User: The target is a RimJ/RimL family N-acetyltransferase from Bacteroidota: MKSQSILLRPLQISDAAEITVLLNNKNIWDHLRNYIPFPYTEKDAKDFINMIHKEDLLQNFVIEYNGKLSGVIGLTLQKDIYTNSAELGYWLGEPFWGKGIMTQAIKLMIEIGFSKLDLRRIYAGVFAFNIGSMKALEKNGFEKEGVFKHAVIKNEKVYDEHRFYKLNPRVV
The starting minibinder is: MKEETAEKILELLKEKLPSLKDSIEAEPYSENALLFKGRDEDGELVLQIFVSKGKAMFIPPSEPFEKEEEEIIEEIEEILKKE

Co-folded model of the target and the binder:
Amino acid sequence: MKSQSILLRPLQISDAAEITVLLNNKNIWDHLRNYIPFPYTEKDAKDFINMIHKEDLLQNFVIEYNGKLSGVIGLTLQKDIYTNSAELGYWLGEPFWGKGIMTQAIKLMIEIGFSKLDLRRIYAGVFAFNIGSMKALEKNGFEKEGVFKHAVIKNEKVYDEHRFYKLNPRVV
Amino acid sequence: MKEETAEKILELLKEKLPSLKDSIEAEPYSENALLFKGRDEDGELVLQIFVSKGKAMFIPPSEPFEKEEEEIIEEIEEILKKE
């Protein structure tokens, strides 16, 4: 169906306003790392877009659902002894939750990471309370490899971090 | 990237993907990168090719053009080598 497609595309500076509207939401921010500001401003969005535009590889994408910006997904390439591995990160605007959008976006991001970037592994760390994220990862064949007890602090509360991974089937 | 190089890539894409001939365009992404886009008859984005620093990448989904992808990437990268 033409009107119910999900695609990934590069971020443009003109996306800053809509990203700001969607991401300036406490229900989303509570599932994200603290280095993402809250409240989230249009300057924060522009700074992020400008930063990723300087990168040599395309690693971060807008998630479009039926032509509308619905969220952002990306890979953070690891360094040193962890090279050729990446951390998956994403968020989806609250109006777009419960529609299978993130599951499809992760599928496309895996194709980029494994087939275009030739990564050997992709992993994600998820707060223990983020069941929706865990389900989307599992539907894409990620496996849980660990529970990091009391590893993270968010909103002054301690949580376990669940680590999920997927290996590139073309690489040992 | 030189304007001449971008034009050569556009000509290649129009030749290899004649169904998109009238819609394929190049868009600046950054100082060192271009995004090539193609749309179907309904205006839906069906092709995205990111070109940066001697490399080309189709942004999935690319299903309508899966058969052409590898050849197009190789030819784009050959054009980039001559730059």
How does it sit?

Model: Its strands and a loop lie across a largely nonpolar target patch that includes L7, P10, L58 and F61. Binder E27 hydrogen-bonds to target Q12, and binder E69 forms a salt bridge with target K116. All structures and outcomes here are computed predictions, untested by experiment.

User: What does F58→Y do in the binder's fourth strand?

Model: F58 only grazes target K116. The design ranks about the same, so the start remains the running best. Tyrosine grazes K116 too, its hydroxyl apparently adding little.

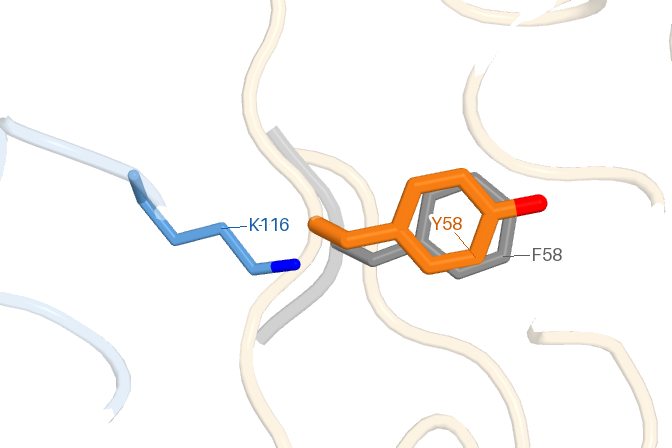
F58→Y beside target K116, with the old side chain gray, the new one orange and target residues blue. These views use one predicted model apiece and draw its polar contacts as dashes; the text counts only contacts that most of the models share.

User: And L34→P + P60→A + E69→D?

Model: L34, in the second strand, has no steady target contact, loop residue P60 rests against target E111 and I112, and helical E69 pairs with K116. The set is predicted to destabilize the complex severely, leaving no reliable placement. Proline could disrupt the strand and the shorter side chains could lose reach, but their effects cannot be separated.

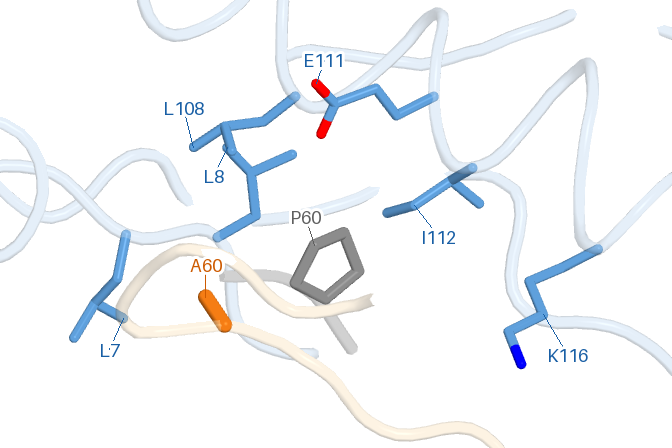
P60→A with target L7, L8, L108, E111, I112 and K116.

User: What about P61→M?

Model: This loop proline touches target L7 and L108. The substitution is predicted to boost binding and gives the new running best. Methionine keeps only L7, while binder P60 gains contact with K116. A more flexible loop may settle better, though the contacts alone don't establish why.

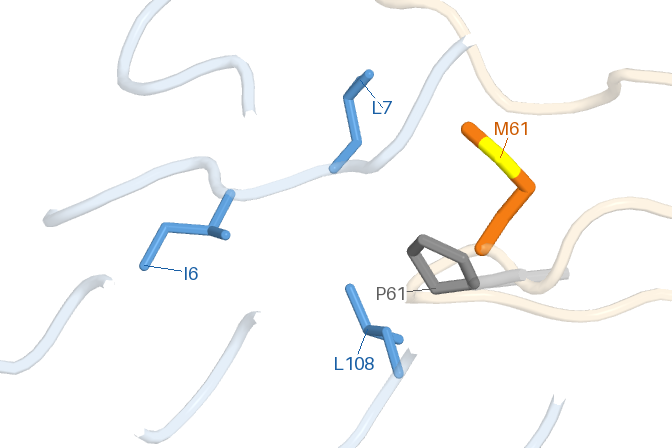
P61→M with target I6, L7 and L108.

User: With M61 in place, how does Q48→K fare?

Model: Q48, in the third strand, hydrogen-bonds to the backbone of target L8 and leans on R9. The design ranks far lower, and the binder cannot be placed with confidence. Lysine removes the amide and would bring positive charge near R9, both plausible costs.

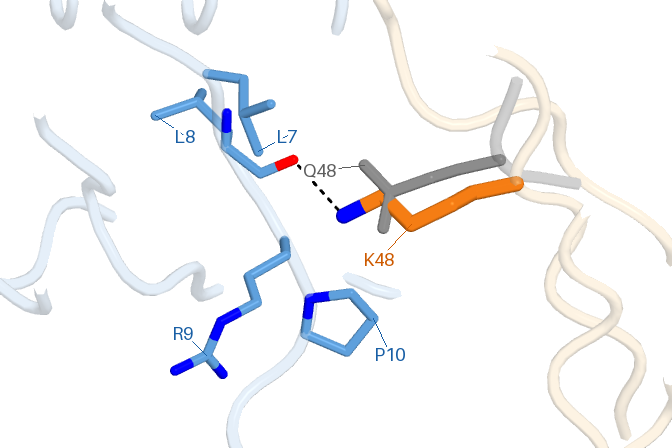
Q48→K with target L7, L8, R9 and P10.

User: What happens with Y29→W + P60→A + E69→N?

Model: Y29, in the first strand, touches target P10 and H53, with a backbone hydrogen bond to H53. P60 meets E111, I112 and K116, and E69 bridges to K116. The combination is computed to be highly unfavorable, with no dependable binding arrangement. A bulkier ring, a smaller loop residue or the lost charge could each contribute.

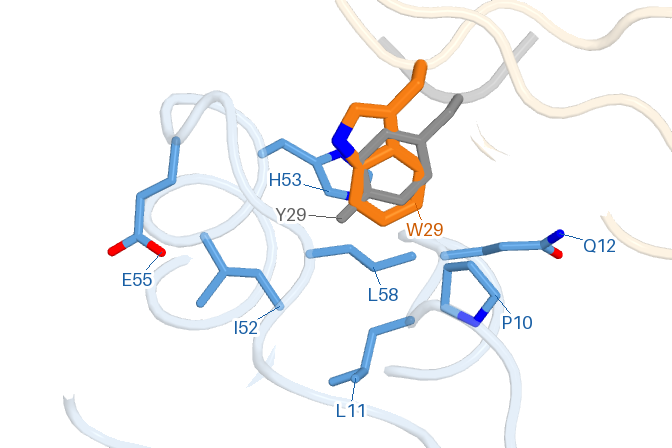
Y29→W with target P10, L11, Q12, I52, H53, E55 and L58.

User: And L35→K + Q48→V + F50→N?

Model: These strand residues contact target P10, the L8 backbone and R9, and L58, respectively. The modelled interaction gets much weaker, and the binder's position becomes uncertain. Two nonpolar contacts turn polar while the hydrogen-bonding amide at 48 disappears, probably a poor match for this patch.

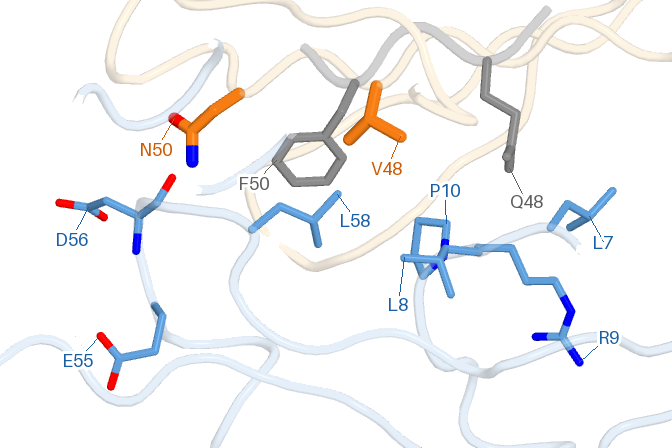
Q48→V + F50→N, overlaid on the earlier design's pose, with target L7, L8, R9, P10, E55, D56 and L58.

User: How about Y29→N + K53→H + I59→V?

Model: Y29 lies against target P10 and H53. In the binder's loops, K53 forms a salt bridge with target D56, and I59 touches P10, L58 and F61. This design ranks lower. N29 merely brushes the target, the histidine touches D56 without the bridge, and V59 keeps only F61. Binder K55 gains target L57, while binder L45 loses L7. Thinner packing and the lost charge pair may both matter.

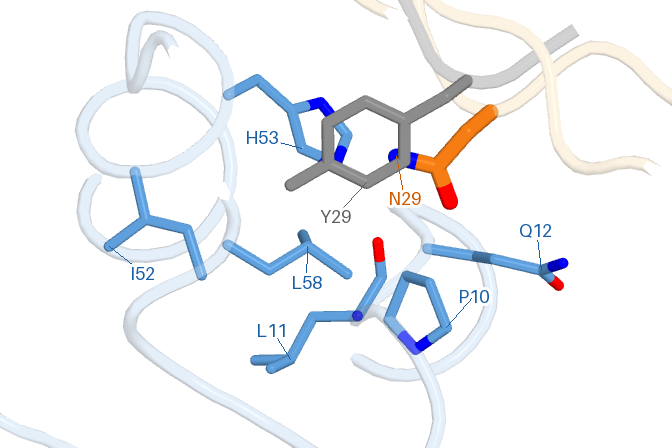
Y29→N with target P10, L11, Q12, I52, H53 and L58.

User: What comes of E27→Q + S30→Q + Q48→L?

Model: In the first strand, E27 bonds to target Q12 and S30 skims H53, while Q48 holds the L8 backbone. The set is predicted to diminish binding sharply. Q27 hardly reaches Q12, and L48 retains only R9. Q30 bonds to the H53 backbone, Y29 rearranges its hydrogen bonds, and binder S62 bonds to the target I6 backbone. These gains apparently cannot offset the losses.

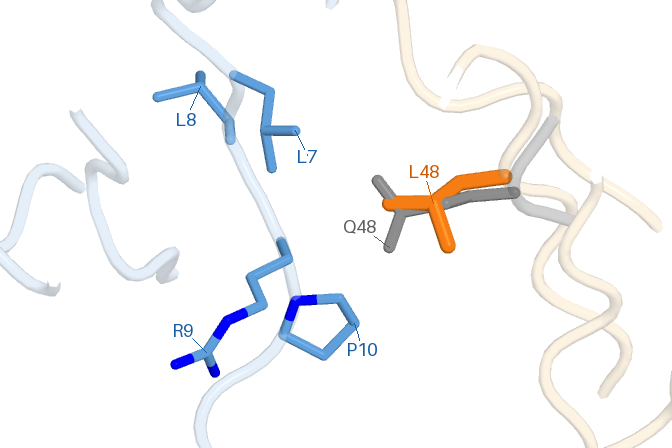
Q48→L with target L7, L8, R9 and P10.

User: And Y29→L + L45→V + F50→M?

Model: Y29 contacts target P10 and H53, loop residue L45 contacts L7, and F50 contacts L58. The ranking is essentially unchanged, so the running best stays. L29 meets target P10, Q12 and L57, and M50 spreads across P10, L57, L58 and F61. That may compensate for V45 scarcely reaching L7, Q48 losing R9 and I59 losing L58.

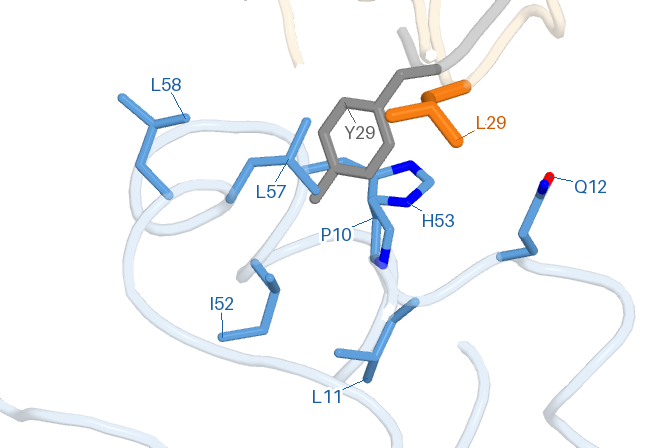
Y29→L with target P10, L11, Q12, I52, H53, L57 and L58.

User: What does Q48→E do?

Model: It replaces the amide bonded to the target L8 backbone, beside R9. Predicted binding diminishes greatly. Glutamate only skims L8, R9 and P10, and binder P60 loses K116. Since both charges fare badly here, the site probably favors glutamine's neutral amide, which can both donate and accept hydrogen bonds.

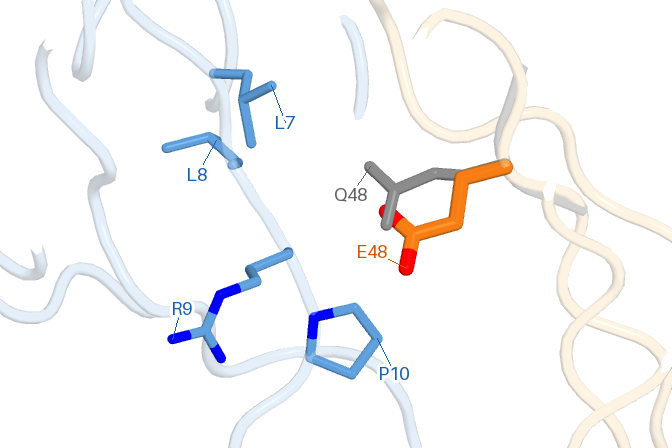
Q48→E with target L7, L8, R9 and P10.

User: And I59→V alone?

Model: I59 reaches target P10, L58 and F61. The modelled interaction gets weaker. Valine, one carbon smaller, touches only F61, suggesting that isoleucine's extra reach fills this nonpolar spot.

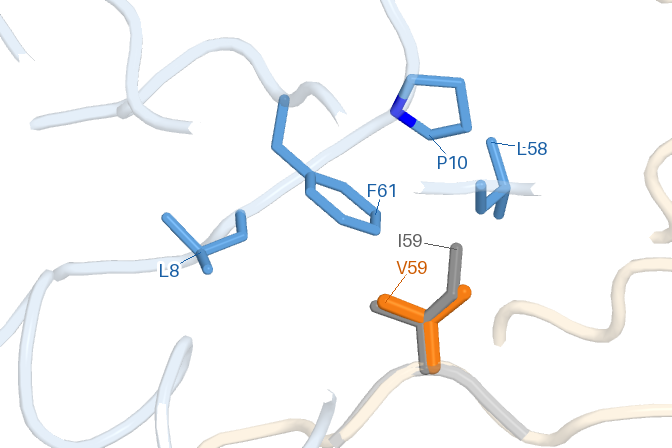
I59→V with target L8, P10, L58 and F61.

User: What about K53→T + I59→E + E69→D?

Model: K53 and E69 pair with target D56 and K116, and I59 sits among P10, L58 and F61. Together the substitutions are predicted to destabilize the complex badly, and no trustworthy placement emerges. Burying a carboxylate among nonpolar residues is a likely cost, but both salt bridges are also at risk.

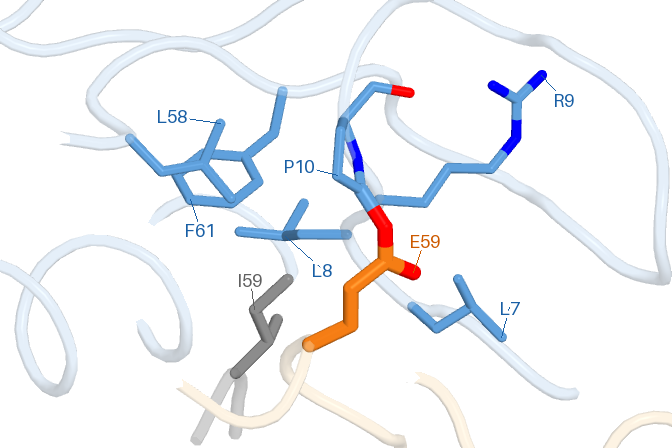
I59→E with target L7, L8, R9, P10, L58 and F61.

User: How does Y29→W + F50→L + P60→V fare?

Model: Y29 meets target P10 and H53, F50 meets L58, and P60 meets E111, I112 and K116. The design ranks much lower, without a convincing docked position. All three stay nonpolar, so shape may be the problem, though no single substitution can be blamed.

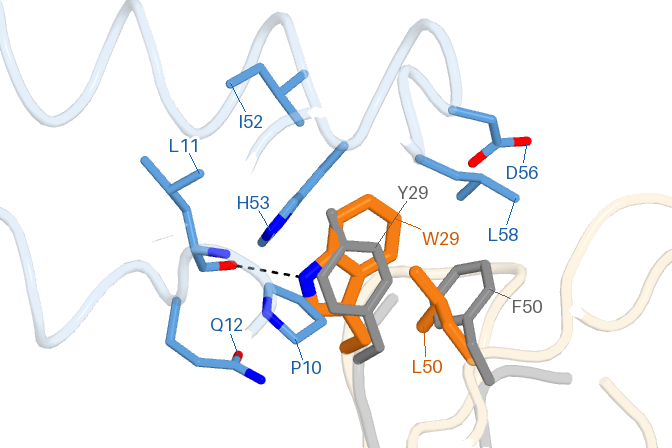
Y29→W + F50→L with target P10, L11, Q12, I52, H53, D56 and L58.

User: And D42→E + S52→N + F58→Q?

Model: Loop residue D42 has no steady target contact, S52 in the third strand brushes target D56, and F58 grazes K116. The set is computed to be favorable and becomes the running best. N52 hydrogen-bonds to the D56 backbone, while E42 and Q58 only skim target M1 and K116. Binder S62 gains bonds to the target I6 backbone and Q104. The added hydrogen bonds may explain the gain, but no substitution earns the credit alone.

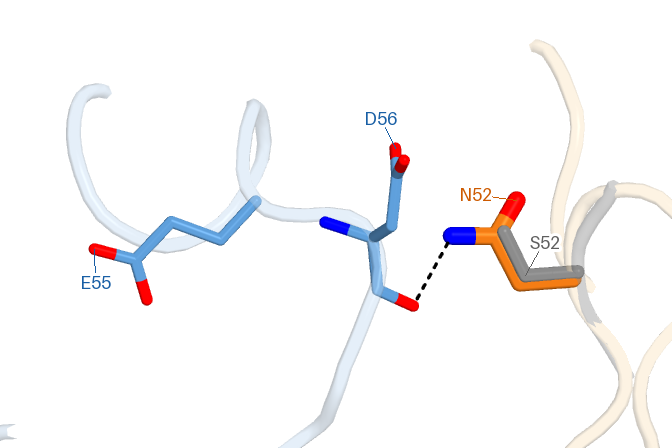
S52→N with target E55 and D56.

User: On that design, what does F50→L do?

Model: F50 rests on target L58. The substitution is predicted to diminish binding. Leucine still touches L58, but binder E27 loses its bond to Q12 and binder K53 loses its packing against D56. The shorter side chain may shift how the sheet sits, which fits the longer methionine being tolerated alongside other substitutions.

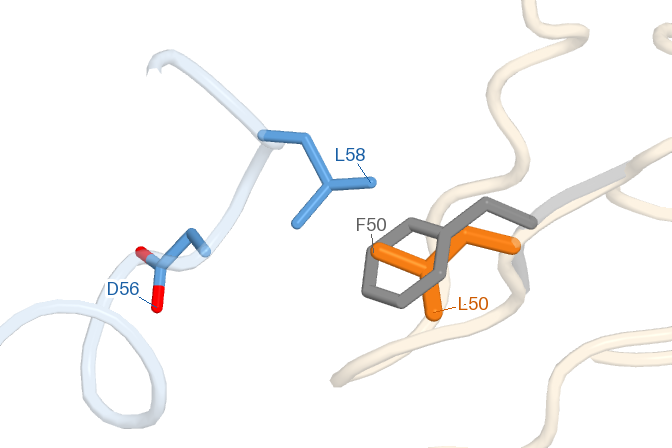
F50→L with target D56 and L58.

User: And D40→G + I59→Y + E69→M?

Model: Loop residue D40 makes no lasting target contact, I59 touches target P10, L58 and F61, and E69 pairs with K116. The modelled interaction gets far weaker, with no credible placement. Tyrosine may crowd the site and methionine cannot form the salt bridge, but neither effect is isolated.

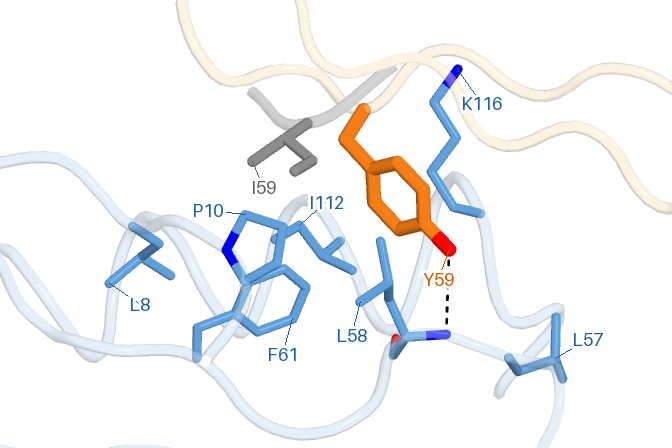
I59→Y with target L8, P10, L57, L58, F61, I112 and K116.

User: Which design is best overall, and what does this target want?

Model: The best carries P61→M + D42→E + S52→N + F58→Q, ranks higher than the start and has a confidently predicted interface: MKEETAEKILELLKEKLPSLKDSIEAEPYSENALLFKGRDEEGELVLQIFVNKGKAMQIPMSEPFEKEEEEIIEEIEEILKKE

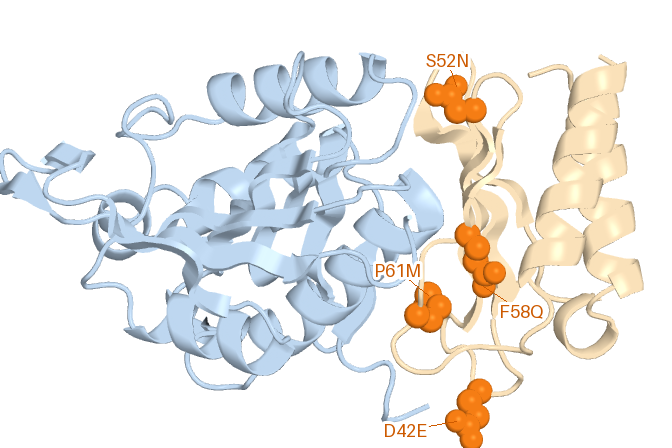
The final complex, with the target pale blue, the binder pale orange and side chains differing from the start as orange spheres.

The predictions favor a well-fitted nonpolar center. On the binder, that means isoleucine at 59 against target P10, L58 and F61, phenylalanine at 50 against L58, and methionine at 61 against L7. Y29, L35 and M57 add packing, although leucine at 29 and methionine at 50 are tolerated within one combination.

Among polar contacts, the clearest preference is for binder Q48 at the target L8 backbone. The best design also bonds binder E27 to Q12, N52 and K53 to D56, S62 to I6 and Q104, and E69 to K116. Keeping P60 and E69 looks prudent, though neither is ever changed alone, while binder position 58 appears permissive.

The predictions disfavor either charge at 48, valine at 59 and leucine at 50. With less certainty, they also argue against tryptophan at 29 and polar or charged side chains in the nonpolar center.